# Swapping residues in an antibody Fv against acyl carrier protein

The target is acyl carrier protein from Bacillota: MDLIFNKLKKILAEVIYADPEDITPETELAPDWGIDAISTAKLIIECENHFKITIHDEDVHTFKTLKNLADYIEEKKSVD

The starting Fv, numbered sequentially along each chain: VH: EVQLLESGGGLVQPGGSLRLSCAASGFILGRQRVSWVRQAPGKGLEWVSTISGFLGNTYDAESVKGRFTISRDNSKNTLYLQMNSLRAEDTAVYYCAKRTVEFDELDYSASYGPWGQGTLVTVSS VL: QSALTQPRSVSGSPGQSVTISCTGTRSDVGGYSDVSWYQQHPGKAPKVIIYDVSKRPSGVPDRFSGSKSGNTASLTISGLQAEDEADYYCSAYYNHQLLFGGGTKVTVL

Folding the sequences together gives this model.
């Protein structure tokens, strides 16, 4: 369906050692799910590398769900 | 060092109740899809119930729906199966099994393992 | 009853090949689903030997192979060895359900 979301799902699942079947756009990027600062940093780095974009530190706090991050990446790639 | 250890099996009368436990180590239970699968003596494998990672959606085989409840306690990294209204045909070794995912470039595929060594439930008068 | 159909038993001599069939429906085995095969020795828990129709986990010998055609998946054990004597189960995922075959006993003569 959405190539960006499918790639994000795979990246997140690998970073936090989770089953991707249960990751949705509404999945929260929050400590309640064991997504701590280290995991978030790894996710951001992998996204920058894979999508060839820069993710600004001041924008990271706006990523409440995986969909928020997907929308951010889509917007950044459309400037290319 | 992913390990699963079932416990709580035993002898119970028809109509009785029993709670099985599956202690997980080497992975975070709340992030994984984990299932109970049973095997009656001399018979094949039968899926019983599954709990999803994160939100914990549950899926039950028709033969146990309404009688068995899968659950987990993430603070103890332990899966449970509450079995009520037990019948003779529920006699089996009960395994818990973790869904394991293999990733490639754009996709992933899955299988079930590791499995625990099982715990025997005998339902008999 | 089992959701997927397997022969009850197959046998072969050391060094021969045996093939176990697993027949389902268009919705499960015939669909775009993960077909897996599990080996179970007596008194032991099952162990995955094939996943995603034809892939082997690390540590599984290459004499185990899998394939699918239509609604039937197949497990082939080439170069049959004594330790291959076990029960083998196919499995497919459909509609949030984990389906198993009835199991096939492999006997090494």
């Amino acid at each position: 369906m959405d190539l960006i979301f499918n790639k994000l799902k795979k990246i997140l699942a690998e970073v936090i050692y989770a089953d991707p079947e249960d990751i949705t756009p509404e999945t929260e990027l929050a400590p309640d799910w064991g997504i701590d600062a280290i995991s978030t940093a790894k996710l951001i780095i992998e996204c920058e590398n894979h999508f060839k974009i820069t993710i600004h530190d001041e924008d990271v706090h706006t990523f409440k769900t995986l969909k928020n991050l997907a929308d951010y990446i889509e917007e950044k790639k459309s400037v290319d | 060092e992913v390990q699963l250890l079932e416990s709580g099996g035993g002898l119970v009368q028809p109509g009785g109740s029993l709670r099985l436990s599956c202690a997980a180590s080497g992975f975070i239970l709340g992030r994984q899809r984990v299932s109970w699968v049973r095997q009656a003596p001399g018979k094949g494998l039968e899926w019983v119930s599954t709990i999803s990672g994160f939100l914990g959606n549950t899926y039950d085989a028709e033969s146990v729906k309404g009688r068995f409840t899968i659950s987990r306690d993430n603070s103890k990294n332990t899966l449970y199966l509450q079995m009520n209204s037990l019948r003779a045909e529920d006699t089996a070794v009960y395994y818990c099994a973790k869904r394991t995912v293999e990733f490639d470039e754009l996709d992933y595929s899955a299988s079930y393992g590791p499995w625990g060594q099982g715990t025997l439930v005998t339902v008999s008068s | 009853q089992s959701a997927l159909t397997q022969p009850r038993s197959v046998s072969g001599s050391p060094g021969q090949s045996v093939t176990i069939s697993c027949t389902g429906t268009r919705s499960d085995v015939g669909g775009y689903s993960d077909v897996s095969w599990y080996q179970q020795h007596p008194g032991k828990a099952p162990k995955v030997i094939i996943y995603d129709v034809s892939k082997r986990p690390s540590g599984v010998p290459d004499r185990f192979s899998g394939s699918k055609s239509g609604n039937t998946a197949s497990l082939t054990i080439s170069g049959l060895q004594a330790e291959d004597e076990a029960d083998y189960y196919c499995s497919a995922y459909y509609n949030h359900q984990l389906l198993f075959g009835g199991g096939t006993k492999v006997t090494v003569l």

Every structure and every effect on binding here is computed rather than measured.

## VH F54->Y and D104->N

For the mutant with VH F54->Y and D104->N, the predicted strength of binding shrinks sharply. In the starting Fv, our first working design, VH F54 in CDR-H2 lies against a hydrophobic patch formed by target I16, A18 and W33, while VH D104 in CDR-H3 only grazes target K10. The mutant has no reliable pose, so we cannot read its contacts. A hydroxyl may be unwelcome on that patch, but this pair cannot separate the two swaps.

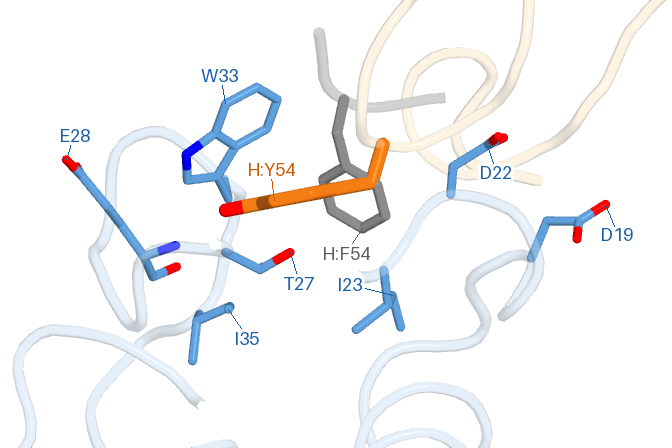
VH F54->Y laid onto the starting pose near target D22, I23 and W33, with the old side chain gray, the new one orange and target residues blue. Here and below, any dashes link polar atoms that lie close in one sampled model; the description keeps to bonds found in a majority of the models.

## VH R33->A and Y108->F

Consider VH R33->A with Y108->F, which greatly worsens modelled binding. VH R33 in CDR-H1 rests along target D19, E21 and D22, forming a salt bridge with the last, and VH Y108 in CDR-H3 leans on target P20. The mutant cannot be placed with confidence. Taking a positive charge away from an acidic cluster seems the likelier cause, since phenylalanine keeps the tyrosine's ring.

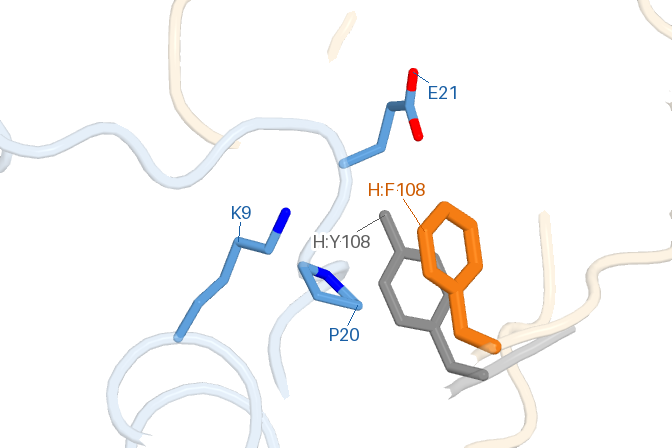
VH Y108->F laid onto the starting pose, with target K9, P20 and E21.

## VH D104->W and E105->W

In silico, VH D104->W with E105->W should lower affinity for the target substantially. The original residues make modest contacts: VH D104 brushes target K10, and the backbone of VH E105 hydrogen-bonds to target K7. No dependable pose emerges for the mutant. I suspect that two bulky rings are poor substitutes for two acids beside these lysines.

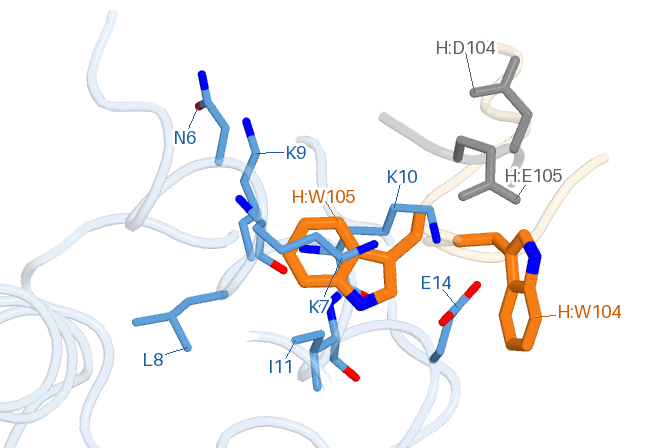
VH D104->W and E105->W laid onto the starting pose, with target K7, K10, I11 and E14.

## VH R31->I

The VH R31->I mutant shows improved predicted binding to the target. The arginine, in CDR-H1, hydrogen-bonds to the backbone of target I16 and G34, touches A18 and makes a main-chain hydrogen bond with D19. Isoleucine gives up those bonds and nestles against target I16, A18 and W33, while VH F54 picks up target T27. This patch apparently prefers nonpolar cover to a charged group that is costly to desolvate. The mutant becomes the working design.

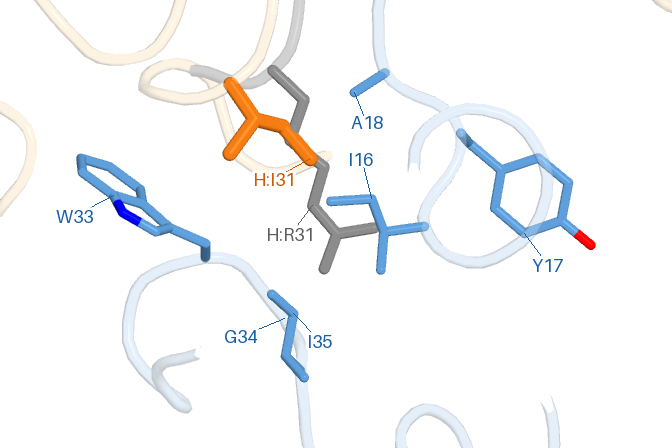
VH R31->I beside target I16, A18, W33 and G34.

## VH I28->L and G53->E

With VH I28->L and G53->E, the computed strength of binding falls steeply. VH I28 in CDR-H1 only skims target D32, W33 and G34, whereas VH G53 in CDR-H2 hydrogen-bonds through its backbone to target D22. There is no trustworthy pose to inspect, but a glutamate here would plausibly bring both bulk and like charge up against that aspartate.

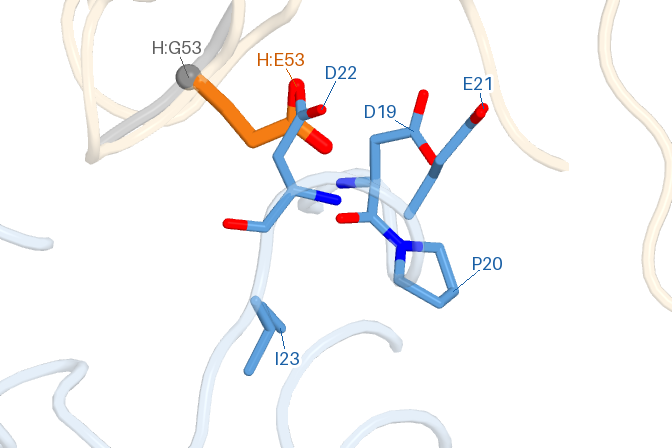
VH G53->E laid onto the working design's pose, with target D19, E21 and D22.

## VH L55->P and F103->I

Take VH L55->P with F103->I, which is predicted to weaken binding severely. VH L55 in CDR-H2 hardly reaches target T24, but VH F103 in CDR-H3 spreads across target K10, A13, E14 and P20. The mutant's placement is uncertain. Proline could distort its loop, isoleucine could fail to cover what the flat ring does, or both.

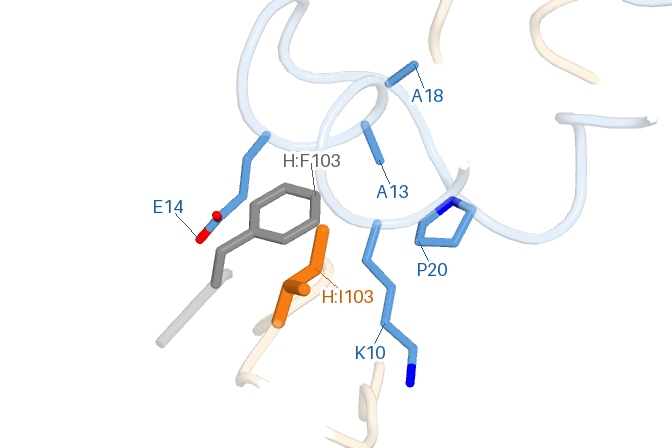
VH F103->I with target K10, A13, E14 and P20.

## VL Q97->K

By calculation, VL Q97->K should not appreciably alter affinity for the target. Neither glutamine nor lysine makes a lasting contact from this CDR-L3 position, so the added charge is presumably too far from the target's acids to matter. The working design keeps its glutamine.

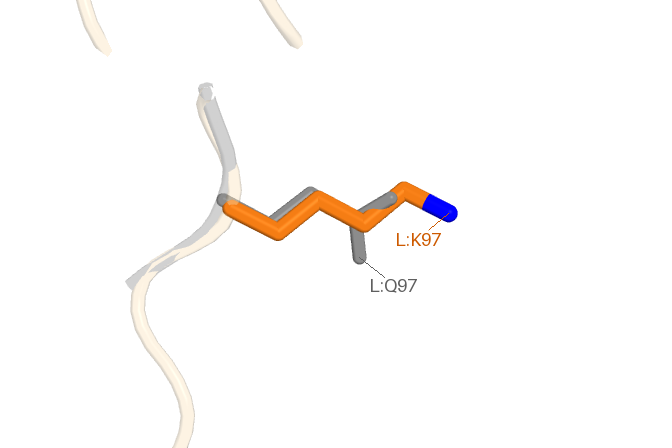
VL Q97->K, with no target residue close enough to be drawn.

## VH Q32->S and F103->Y

The mutant carrying VH Q32->S and F103->Y shows reduced binding in the model. VH Q32 in CDR-H1 hydrogen-bonds to the backbone of target Y17; the shorter serine loses that bond and merely grazes target D22. VH Y103 keeps target A13, E14 and P20 and adds a hydrogen bond to the backbone of A18, but lets go of K10. Either loss might outweigh the new bond, and neither swap is kept.

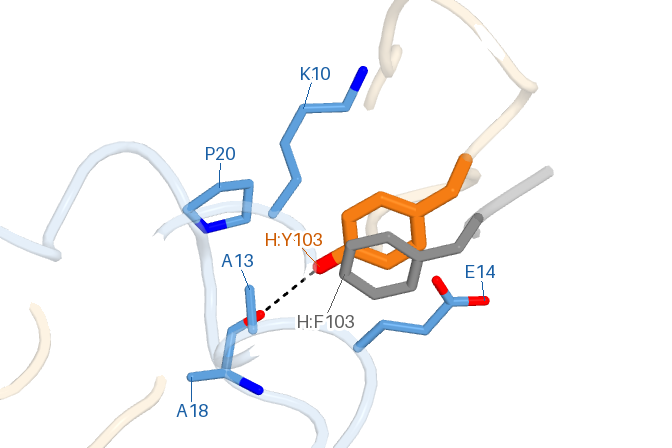
VH F103->Y with target K10, A13, E14, A18 and P20.

## VH G53->E and Y108->D

For VH G53->E with Y108->D, the expected strength of binding drops a long way. In the working design, VH G53 bonds to target D22 and VH Y108 covers target P20, but the mutant yields no convincing pose. Both swaps add negative charge near the target's acidic D19, E21 and D22, and one also removes a ring, so repulsion and lost packing are both reasonable suspects.

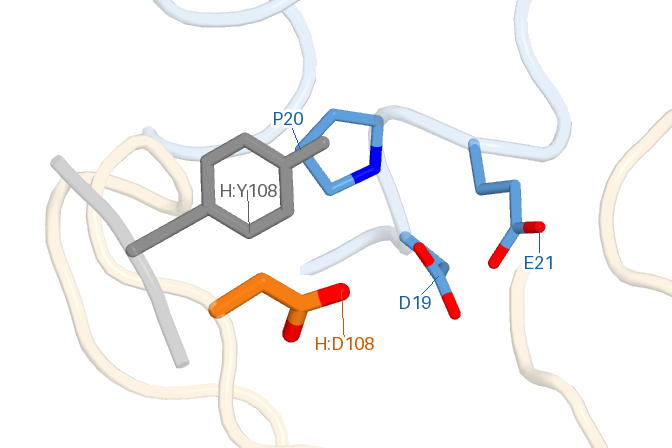
VH Y108->D laid onto the working design's pose, with target D19, P20 and E21.

## VH F54->V

Now consider VH F54->V, which makes predicted binding much worse. The phenylalanine by this stage sits among target A18, D22, I23, T27 and W33. With valine, the complex has no well-defined arrangement. Hydrophobic character alone appears insufficient here, probably because a short, branched side chain cannot span those residues.

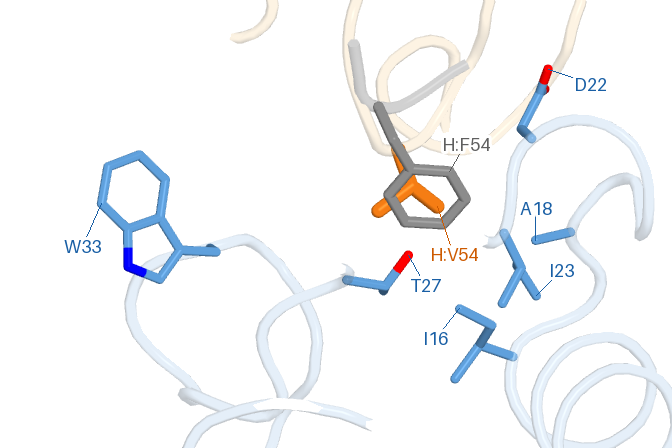
VH F54->V with target A18, D22, I23, T27 and W33.

## VH F54->Y

In silico, VH F54->Y on its own should lower affinity markedly. Tyrosine keeps target W33 and reaches I16, but loses the phenylalanine's contacts with A18, D22, I23 and T27. VH I31 also comes away from target A18. My reading is that the site accommodates the hydroxyl poorly, which could also account for the earlier result with VH D104->N.

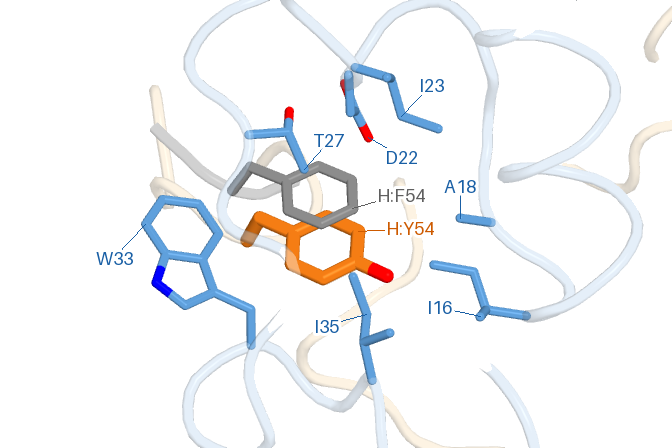
VH F54->Y with target I16, A18, I23, T27 and W33.

## VH S52->G and E105->G

The mutant with VH S52->G and E105->G shows stronger computed binding. VH position 52, in CDR-H2, just brushes target D22 with either residue. VH E105, whose backbone now bonds to target K10, gives way to a glycine that only skims target E14.

The gains lie elsewhere: VH I31 makes a main-chain hydrogen bond with target D19, and VH R33 and R99 both close against that same aspartate. The glycines may let the loops settle more snugly, though neither can be credited alone. Both join VH I31 in the working design.

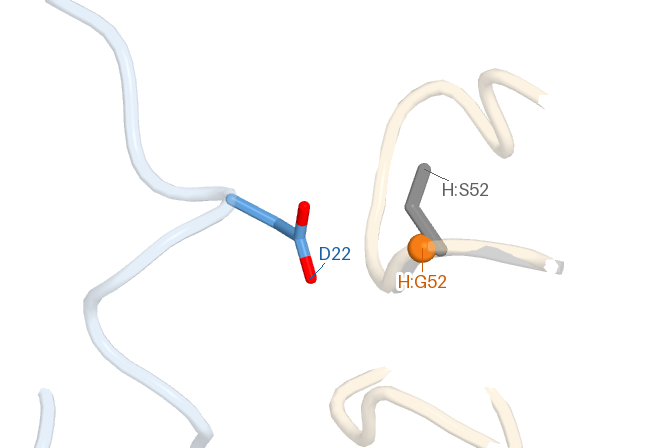
VH S52->G beside target D22.

## VH I31->L and L106->D

With VH I31->L and L106->D, the predicted strength of binding persists at about the same level. VH L31 reproduces the isoleucine's contacts. In CDR-H3, VH L106 lies against target K7, K10 and H50, with a backbone hydrogen bond to K10; aspartate keeps only K7, but forms a salt bridge with it.

Nearby, VH F103 gains target K10 and VH Y108 trades that lysine for a hydrogen bond to target E21, while VH R99 and V101 lose their packing against target D19. These changes seem to cancel, and the working design stays as it is.

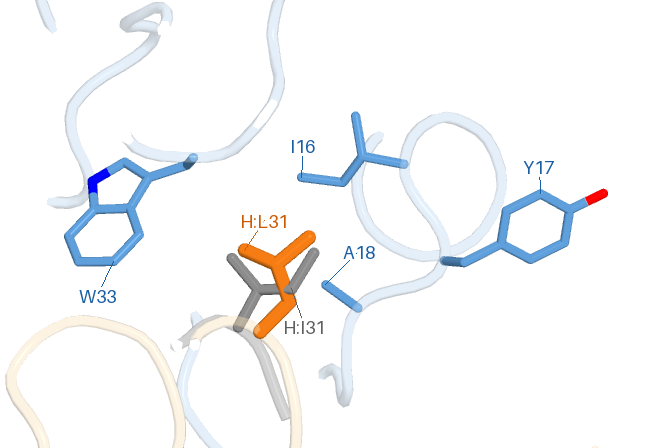
VH I31->L with target I16, Y17, A18 and W33.

## VH L55->E and V101->I

Consider VH L55->E with V101->I, which improves modelled binding. VH position 55 has no persistent target contact before or after. In CDR-H3, VH I101 sits on target D19 and P20, as the valine does. Elsewhere, VL H96 gains a hydrogen bond to target E21, and VH F103 slips off target P20. The extra carbon may fill the space better, but the contacts do not settle which swap matters. Both pass into the working design.

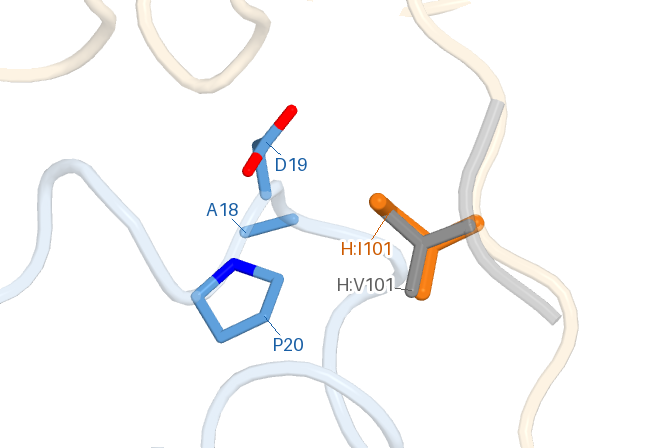
VH V101->I with target A18, D19 and P20.

## VH G52->N and F54->Y

According to the model, VH G52->N with F54->Y should cut affinity heavily. Asparagine presses against target D22, which glycine scarcely reaches, and this time tyrosine retains the phenylalanine's partners. VH I31 loses its main-chain bond with target D19, and VH R33 loses packing against target D19 and E21 while gaining a salt bridge to D19. VH F103 and Y108 add contacts with target P20 and E21, respectively.

These mixed changes do not explain so large a drop. The tyrosine remains a suspect given its effect alone, and crowding by the asparagine may contribute.

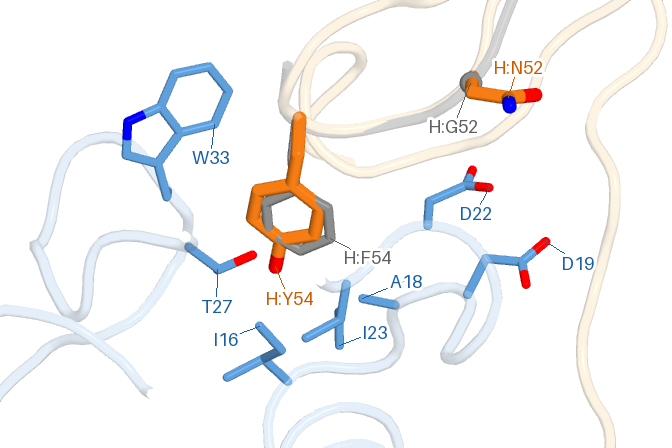
VH G52->N and F54->Y with target A18, D19, D22, I23 and W33.

## VH G53->D

The VH G53->D mutant shows greatly reduced predicted binding. The backbone hydrogen bond to target D22 survives, but the new carboxylate now sits against that acid. VH F54 loses its contact with target D22, and target E21 loses both its salt bridge to VH R33 and its hydrogen bond to VL H96. Charge repulsion is the natural inference, and it fits both mutants with glutamate here, although bulk could also play a part.

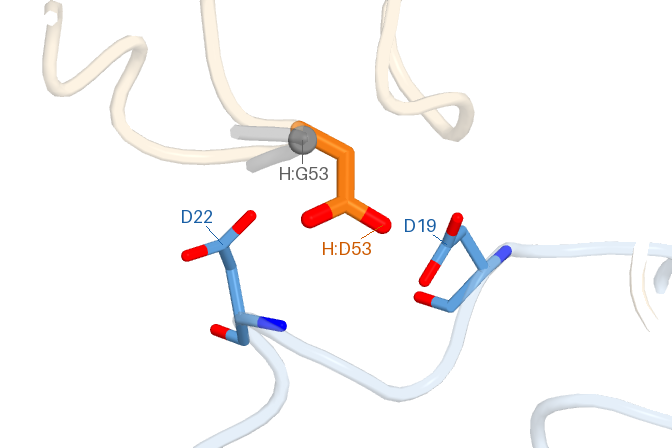
VH G53->D with target D19 and D22.

## The design with VH R31->I, S52->G, L55->E, V101->I and E105->G

The best design overall carries these five swaps and is predicted to bind far better than the starting Fv, with moderate confidence in the modelled interface.

Its sequence: VH: EVQLLESGGGLVQPGGSLRLSCAASGFILGIQRVSWVRQAPGKGLEWVSTIGGFEGNTYDAESVKGRFTISRDNSKNTLYLQMNSLRAEDTAVYYCAKRTIEFDGLDYSASYGPWGQGTLVTVSS VL: QSALTQPRSVSGSPGQSVTISCTGTRSDVGGYSDVSWYQQHPGKAPKVIIYDVSKRPSGVPDRFSGSKSGNTASLTISGLQAEDEADYYCSAYYNHQLLFGGGTKVTVL

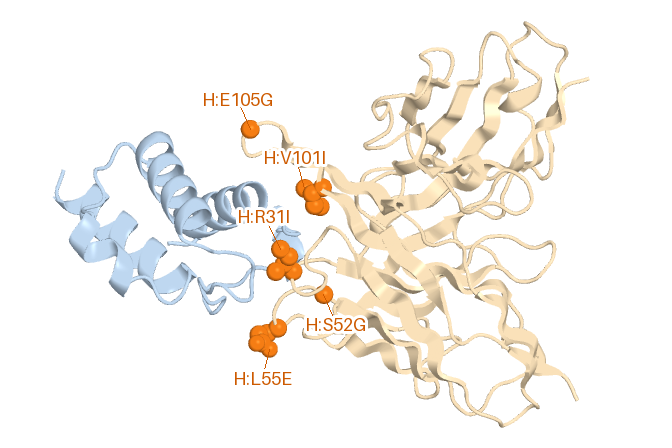
The whole final complex, with the target pale blue, the Fv pale orange and side chains that differ from the start as orange spheres.

## What this target wants from a binder

The predictions favor nonpolar cover for the patch around target I16, A18, I23 and W33. At VH 31 that means isoleucine rather than arginine, with leucine looking comparable in a paired swap. At VH 54 it means phenylalanine, since valine and tyrosine are each heavily penalized.

Around target D19, E21 and D22, they favor positive charges and hydrogen-bond donors. VH R33 and R99 supply the salt bridges, VL Y93 and H96 bond to target E21, and the backbone of VH G53 meets target D22. Avoid an acid at VH 53, and probably at VH 108.

The rest of the modelled interface relies on VH Q32 reaching the backbone of target Y17, and on hydrophobic or aromatic side chains in CDR-H3. VH I101 and Y108 cover target P20, VH F103 lies on target A13 and E14, and VH L106 meets target K7, K10 and H50, though aspartate is tolerated there in a paired swap. Around these contacts the predictions lean toward small residues, favoring glycines together at VH 52 and 105 and disfavoring paired tryptophans at VH 104 and 105.